Target, an NYN domain-containing protein from Brachyspira (possibly one domain of it): MKKVFAYIDGFNSYHCLKSAIESQNSTLTNKNKWINYRKLISLFFDKNTDIDKIMFFSAIPYHVYKYDVNKRTDKINKHNAFYEILEKYCNIEVVNGRFGKKIVTDTCPNCNKQIKLKKHEEKETDVSLSINILYDALTIKELDTIVIISSDTDYIPIIKMILERTNKKIKMLFPINSLINKEFSKISNKNYSAKTIKERHIKLSQIPDKVVIDDIIYQTPYI
Binder, a 63-residue minibinder, the first parent sequence: SSKNMKEVLEMVLYIFERLAPDQAKEFKKKASGFSSESLKEFFDVIDENGGSFEKLMEFIDKQ

The predicted pose of the binder on its target:
């Protein structure tokens, strides 16, 4: 059985999905944000595959709505509900799910600090994701395939390093509606492959609206 | 082996230099002085914390 680990750039995936839902030709709605990523990834592999470790790397852009408390609270609650169901129902490890208070500043609404803070958070997530891939690729002998869910070119260095230093396969899954940089097509290696997540994959991988685990009710927050 | 761990550390430093250059200078300086014990501890932090950037920086700051 081929062992597969997956590493999901949750911030990039969320914004791509939001863009897809808002597009003119989409049949997706906010209800479709309730995604079983373990099921989703399985759609790209055969039955002789053990999809084992899945890590979901995310950061809530807490400071983006700092002047609309109700909208900020609602967004945070939805993200936290999603992170919890990924952990409890999908057996997915969620990493870096929120900002701390010292990341959020109380400067004016049009200040550069919001842009600066967003950029720092993305780099910290990219580093954490890349280090987890590197450690697992070099220490887990039975790991056959590494799945990366992102369109961010910041992962190209780790992709190239793994392909150069190991015999492990990398399967890139581009989020729905993502803009794919041509630098990804320049990766020429027999162990590298890429696919794009489509609406049908998202529809086939929905978490049930209501799930009961150990007498605790988990209800989708998406209407 | 400690030889493999030093090689992995160099790859981690490479990632920091590309993705987090502001922190890479301090990390590289402290990592150059790692004993065999500190090197093992570094990888234990990765293994126990899922490679969390925050936990890695906490470890580096203590060195």
């Amino acid at each position: 059985m081929k062992k597969v680990f997956a590493y999901i750039d949750g911030f990039n995936s969320y914004h791509c999905l939001k863009s897809a839902i808002e597009s003119q030709n989409s049949t997706l709605t906010n209800k479709n944000k309730w995604i079983n990523y373990r099921k989703l990834i399985s759609l790209f592999f055969d039955k002789n595959t053990d999809i084992d470790k899945i890590m979901f790397f995310s950061a809530i852009p807490y400071h983006v709505y700092k002047y609309d408390v109700n909208k900020r609270t609602d967004k945070i609650n939805k993200h936290n509900a999603f992170y919890e169901i990924l952990e409890k129902y999908c057996n997915i490890e969620v990493v870096n799910g929120r900002f701390g208070k010292k990341i959020v500043t109380d400067t004016c609404p049009n200040c550069n600090k919001q842009i600066k803070l967003k950029k720092h958070e993305e780099k910290e997530t990219d580093v954490s994701l890349s280090i987890n891939i590197l450690y697992d690729a070099l220490t887990i002998k039975e790991l056959d395939t590494i799945v990366i869910i992102s369109s961010d070119t910041d992962y190209i260095p780790i992709i190239k390093m793994i392909l150069e230093r190991t015999n492990k396969k990398i399967k890139m899954l581009f989020p729905i509606n993502s803009l794919i940089n041509k630098e990804f097509s320049k990766i020429s290696n027999k162990n590298y492959s890429a696919k794009t997540i489509k609406e049908r994959h998202i529809k086939l991988s929905q978490i049930p609206d209501k799930v009961v685990i150990d007498d605790i009710i988990y209800q989708t927050p998406y209407i | 082996s400690s030889k493999n761990m030093k090689e992995v550390l160099e790859m981690v430093l490479y990632i920091f230099e590309r993705l987090a250059p502001d922190q890479a200078k301090e990390f590289k300086k402290k990592a150059s002085g790692f004993s065999s014990e500190s090197l093992k501890e570094f990888f234990d932090v990765i293994d126990e914390n899922g490679g969390s950037f925050e936990k890695l920086m906490e470890f580096i700051d203590k060195q």

The site on the target is built mostly from helices. I131, L134, Y135, L138 and M161 give it an oily, partly aromatic surface, while charged residues such as K123, E124, D126 and D154 lie among and around them. The binder covers it with helix 1, helix 3, helix 4 and the loop between those last two. In the starting model, V8, M11, V12, I15, F16 and L19 of helix 1 met the target, joined by F43, I46 and D47 of helix 3 and F53 and L56 of helix 4. E7 formed a salt bridge with the target's R165.

The structures, and the verdict on each sequence change, were computed by a model rather than measured at the bench. Each step tested a pair of swaps on the parent sequence, meaning the best design so far.

Step 1: V12S + I15Y

Both swaps fell on helix 1. V12 rested against the target's I131, and I15 touched S130 and L134. V12S put a small polar side chain in place of an oily one; I15Y brought in a larger aromatic ring with a hydroxyl.

The short version for V12S + I15Y: likely worse binding. The parent sequence stayed as it was. The model could not place either new side chain with confidence. Serine probably gave up oily contact with I131, though the pair doesn't show how much the tyrosine mattered.

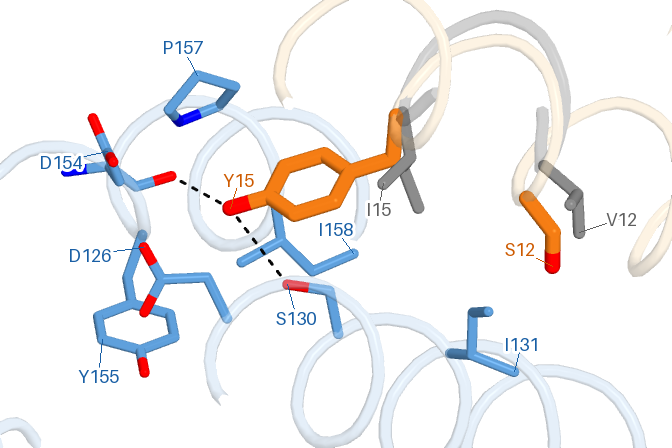
The V12S and I15Y swaps, with the old side chains in gray, the new ones in orange and target residues including S130, I131 and D154 in blue. These views use one predicted model apiece and draw its polar contacts as dashes; the text follows the consensus of the predictions, so the two can differ.

Step 2: I46T + F53V

I46, on helix 3, sat against the target's I131 and Y135. F53, on helix 4, covered E124 and V127, and its backbone hydrogen-bonded to S128. I46T made the first position more polar, and F53V traded an aromatic ring for a much smaller side chain.

The I46T + F53V change seems to hurt, according to the model, and it was not kept. Neither new residue had a reliable position. A likely reason is that both swaps cut back oily surface where the target is itself partly oily.

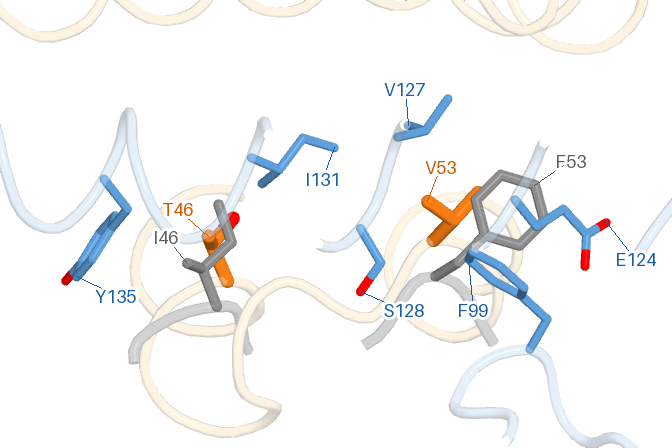
The I46T and F53V swaps, shown with target residues including E124, V127, I131 and Y135.

Step 3: I15Y + G51L

Here I15Y returned with a different partner. I15 still touched the target's S130 and L134. G51, in the loop before helix 4, lay near S128, I131 and N132 with only slight contact. G51L added a bulky side chain where there had been none.

Introduced into the parent sequence, I15Y + G51L was predicted to produce a loss in binding to the target, so the parent was unchanged. Neither new side chain was placed with confidence. Extra bulk at one or both positions may have been hard to fit.

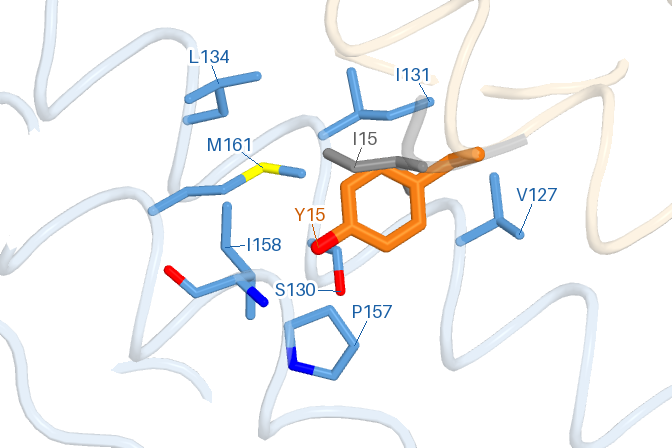
The I15Y swap, shown with target residues including S130, I131, L134 and M161.

Step 4: M11A + Y14F

M11, on helix 1, touched the target's L134, M161 and R165, and Y14 lay against M161. M11A shortened a long side chain to a single methyl group. Y14F kept the aromatic ring but removed its hydroxyl.

The binder bearing M11A + Y14F was modelled as sticking to the target better than the parent sequence, and both swaps were carried forward. A11 kept L134 and M161 but lost R165, while F14 held M161 and added P157. Nearby, I15 now also reached V127 and I131. Losing a polar hydroxyl beside oily residues may have helped, but the two swaps were never separated.

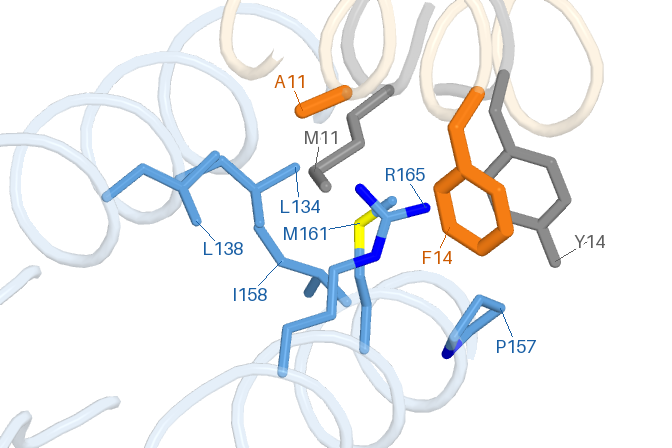
The M11A and Y14F swaps, shown with target residues including L134, P157, M161 and R165.

Step 5: E7K + G51A

In the new parent, E7 only grazed the target's L138, and the backbone of G51 hydrogen-bonded to S128. E7K reversed a charge on helix 1, and G51A added a methyl group in the loop.

Under E7K + G51A, predicted affinity for the target went down, and the parent was retained. K7 still only grazed L138. A51 lay against I131, but its hydrogen bond to S128 was no longer seen, and A11 lost M161. Even a methyl group may be too large at position 51, though E7K could share the blame.

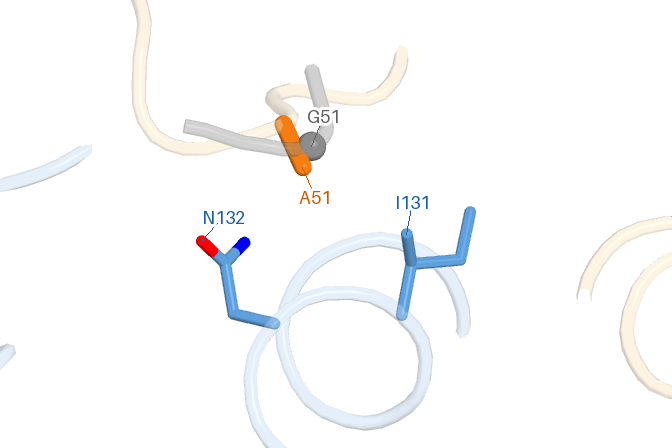
The G51A swap, shown with target residues I131 and N132.

Step 6: F43L + L56P

F43, on helix 3, covered the target's Y135 and T139. L56, on helix 4, had slight contact with I131. F43L replaced an aromatic side chain with a branched oily one, and L56P put a proline into a helix.

The binder carrying F43L + L56P was predicted to underperform the parent sequence by a wide margin in binding the target, and neither swap was kept. Both new residues lacked a dependable position. Proline fits poorly within a helix, which may account for much of the drop, but the pair cannot prove it.

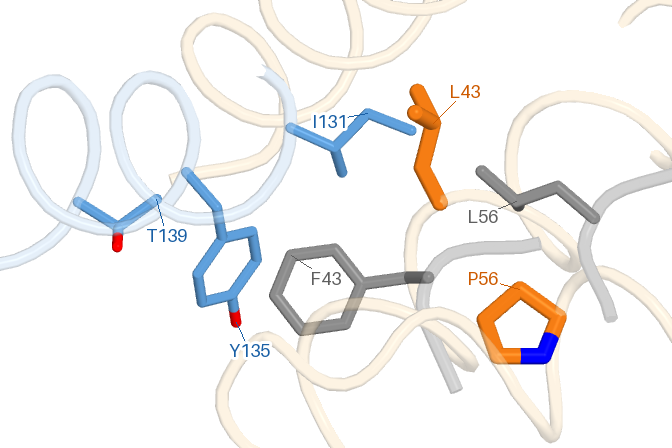
The F43L and L56P swaps, shown with target residues I131, Y135 and T139.

Step 7: I15V + D47Y

I15 now reached the target's V127, S130, I131 and L134. D47, on helix 3, touched Y135 and hydrogen-bonded to it. I15V trimmed the oily side chain slightly, and D47Y exchanged an acid for an aromatic ring.

The short version for I15V + D47Y: likely no change. The parent stayed in place. V15 kept V127 and S130 but lost I131 and L134, and Y47 had no steady contact with the target. The contacts alone would suggest a loss, so they don't explain this result.

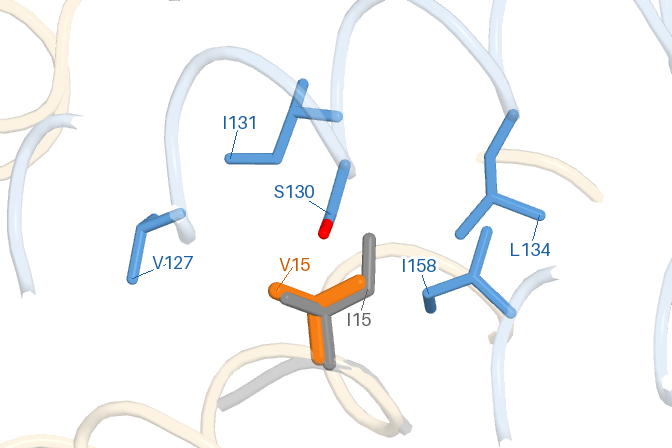
The I15V swap, shown with target residues including V127, S130, I131 and L134.

Step 8: N4T + L19S

N4, near the start of helix 1, touched the target's T139. L19, farther along that helix, lay against D126, V127 and D154. N4T kept a small polar side chain, while L19S replaced an oily one with a small polar one.

The N4T + L19S change seems to hurt badly, by the model's estimate, and it was dropped. Neither residue could be placed with confidence. The loss of leucine's oily bulk beside V127 is a plausible cause, although N4T was not tested alone.

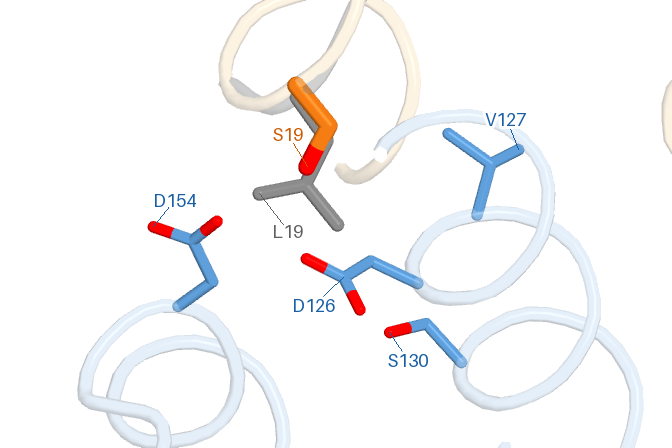
The L19S swap, with the variant laid onto the earlier design's pose beside target residues D126, V127, S130 and D154.

Step 9: I15R + E54D

I15 was in contact with the target's V127, S130, I131 and L134, and E54, on helix 4, came only marginally close to R98. I15R put a long, positively charged side chain among mostly oily neighbors. E54D kept the acid but shortened it.

Introduced into the parent sequence, I15R + E54D was predicted to produce a large loss in binding to the target, and the parent stood. Neither new side chain had a trustworthy position. A charge set against V127, I131 and L134 is the likelier problem, since E54D was the milder change.

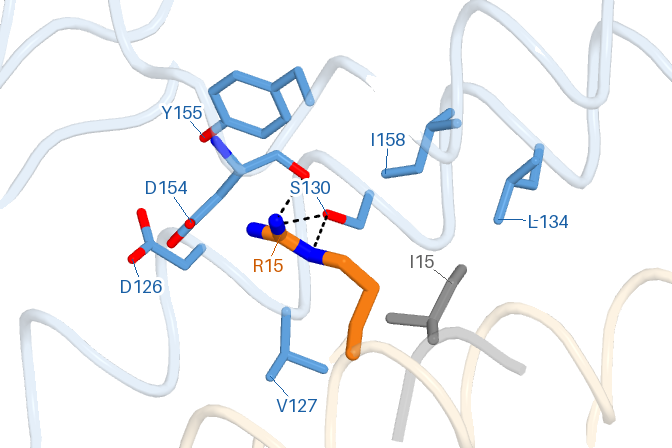
The I15R swap, shown with target residues including D126, V127, L134 and D154.

Step 10: N4K + G50K

N4 again touched the target's T139. G50, in the loop, made a backbone hydrogen bond to N132. Both swaps introduced lysine, a long side chain with a positive charge.

The binder bearing N4K + G50K was modelled as sticking to the target better than the parent sequence, so both lysines were carried forward. The side chain of K4 hydrogen-bonded to the backbone of L138, and K50 kept its backbone bond to N132. Lysine at position 50 may also have been drawn to the acidic E93 nearby. How much each swap gave is unknown.

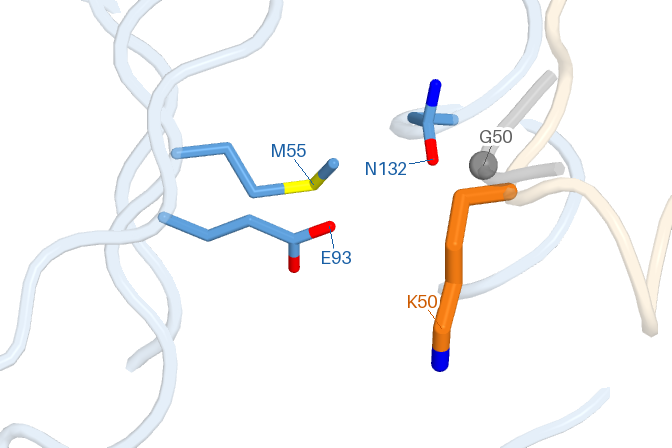
The G50K swap, shown with target residues M55, E93 and N132.

Step 11: F43I + D47E

F43 covered the target's Y135 and T139, and D47 both touched and hydrogen-bonded to Y135. F43I gave up the aromatic ring but stayed oily. D47E kept the acid on a longer side chain.

Under F43I + D47E, predicted affinity for the target went up, and both swaps joined the parent. I43 had only light contact with Y135, while E47 kept both its contact and its hydrogen bond there. F53 also gained K123. These contacts don't clearly explain the gain, though E47's added length may have suited Y135.

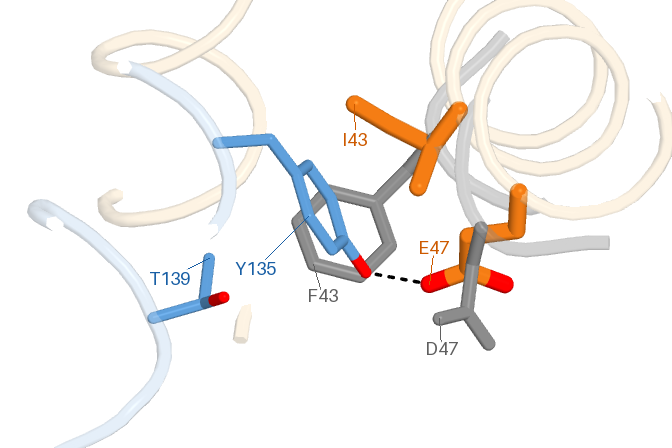
The F43I and D47E swaps, shown with target residues Y135 and T139.

Step 12: R18K + E54K

R18, on helix 1, lay against the target's P157. E54 sat close to E124, another acid. R18K kept the positive charge, and E54K reversed a negative one.

The binder carrying R18K + E54K was predicted to match the parent sequence in binding the target, and the parent was left alone. K18 still covered P157, and K54 had no steady contact. F16 gained V127 while F53 lost K123. Relief from the clash of like charges may have been offset elsewhere.

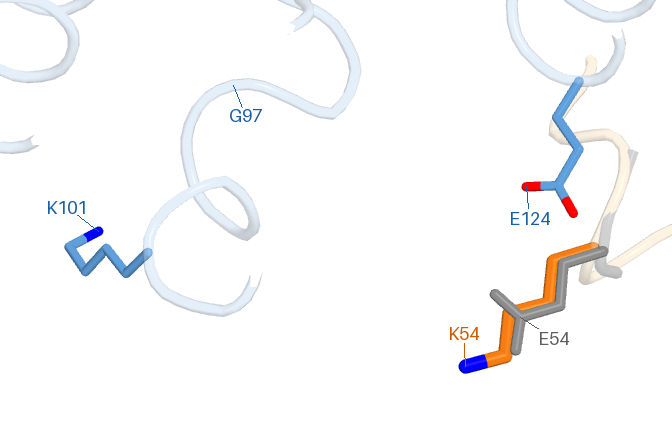
The E54K swap, shown with target residues G97, K101 and E124.

Step 13: I15E + R18N

I15 still met the target's V127, S130, I131 and L134, and R18 lay against P157. I15E put an acid at the oily position, and R18N shortened a long charged side chain to a neutral polar one.

The short version for I15E + R18N: likely much worse binding. Both swaps were left out. Neither new residue was placed reliably. A negative charge probably suits V127, I131 and L134 poorly, but R18N may have added to the loss.

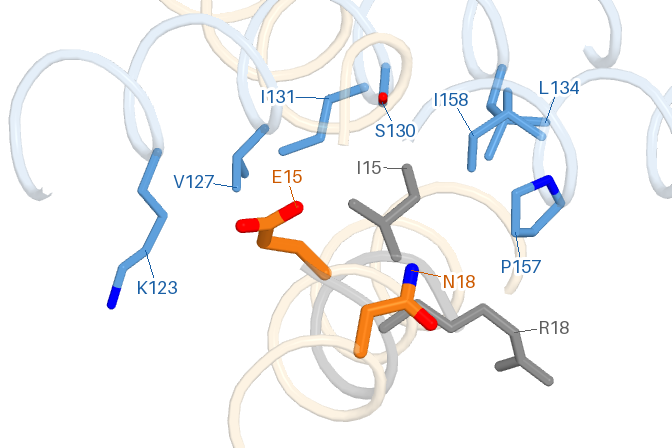
The I15E and R18N swaps, with the variant laid onto the earlier design's pose beside target residues including V127, I131, L134 and P157.

Step 14: E7K + L56F

E7 now touched the target's L138, and L56 had slight contact with I131. E7K came back with a new partner, L56F, which put a larger aromatic side chain on helix 4.

The E7K + L56F change seems to hurt a great deal, as modelled, and the parent was kept. F56 did gain I131, as did I46, but K7 only skimmed L138. K4 lost its hydrogen bond to L138, A11 lost M161 and F53 lost K123. The larger ring may have disturbed the fit, though E7K could have contributed.

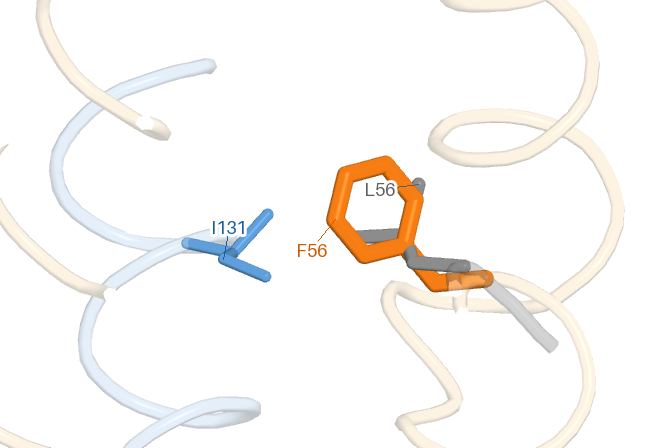
The L56F swap, shown with target residue I131.

Step 15: A11K + E47K

A11 touched the target's L134 and M161, and E47 touched and hydrogen-bonded to Y135. A11K put a long charged side chain at a small oily position, and E47K turned an acid into a base.

Introduced into the parent sequence, A11K + E47K was predicted to produce a large loss in binding to the target, and neither was kept. The model gave no reliable placement for either lysine. Charge and length near L134 and M161 are a likely problem, but the loss of E47 may matter too.

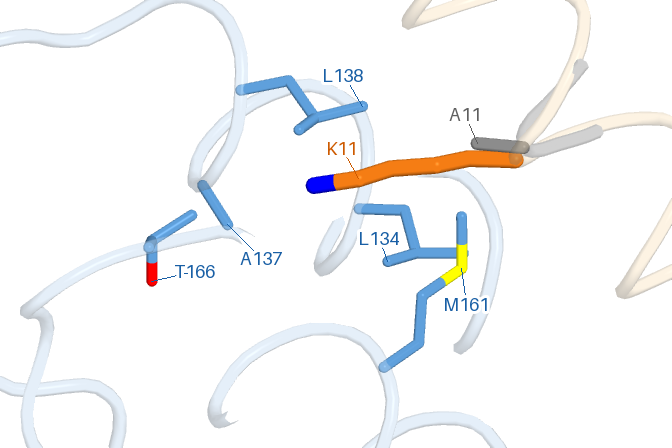
The A11K swap, with the variant laid onto the earlier design's pose beside target residues including L134, L138 and M161.

The final design

The best design carried N4K, M11A, Y14F, F43I, D47E and G50K, and it was predicted to bind far better than the starting sequence: SSKKMKEVLEAVLFIFERLAPDQAKEFKKKASGFSSESLKEFIDVIEENKGSFEKLMEFIDKQ

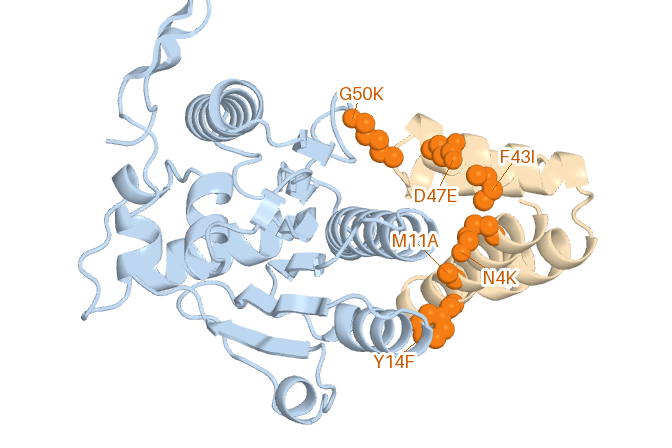
The whole final complex, with the target in pale blue, the binder in pale orange and the side chains that differ from the start as orange spheres.

What this target wants from a binder

The predictions favor an oily stripe along helix 1. V12, I15 and L19 face I131, L134, V127 and their neighbors, and every pair that made one of them polar, charged or aromatic was predicted to do worse. Valine at 15 was tolerated in its one pairing. Position 11 appears to want something small and nonpolar, and position 14 an aromatic ring without a hydroxyl, though those two swaps arrived together.

Helices 3 and 4 add I46 and F53, whose oily bulk seems worth keeping. An acid at position 47 can hydrogen-bond to Y135, and glutamate came with a gain. That preference is not strict, since tyrosine there was part of an even result. Isoleucine at 43 was also part of a gain, so an aromatic ring is not required there.

Lysine seems to suit the edges: K4 bonds to the backbone of L138, and in the final model K50 forms a salt bridge with E93. Position 18 accepted either arginine or lysine against P157.

The predictions advise against charge at 11 or 15, added bulk at G51, and proline or phenylalanine at 56. They also favor leaving E7 as an acid. Most of these cautions rest on paired swaps, so each is best tested alone.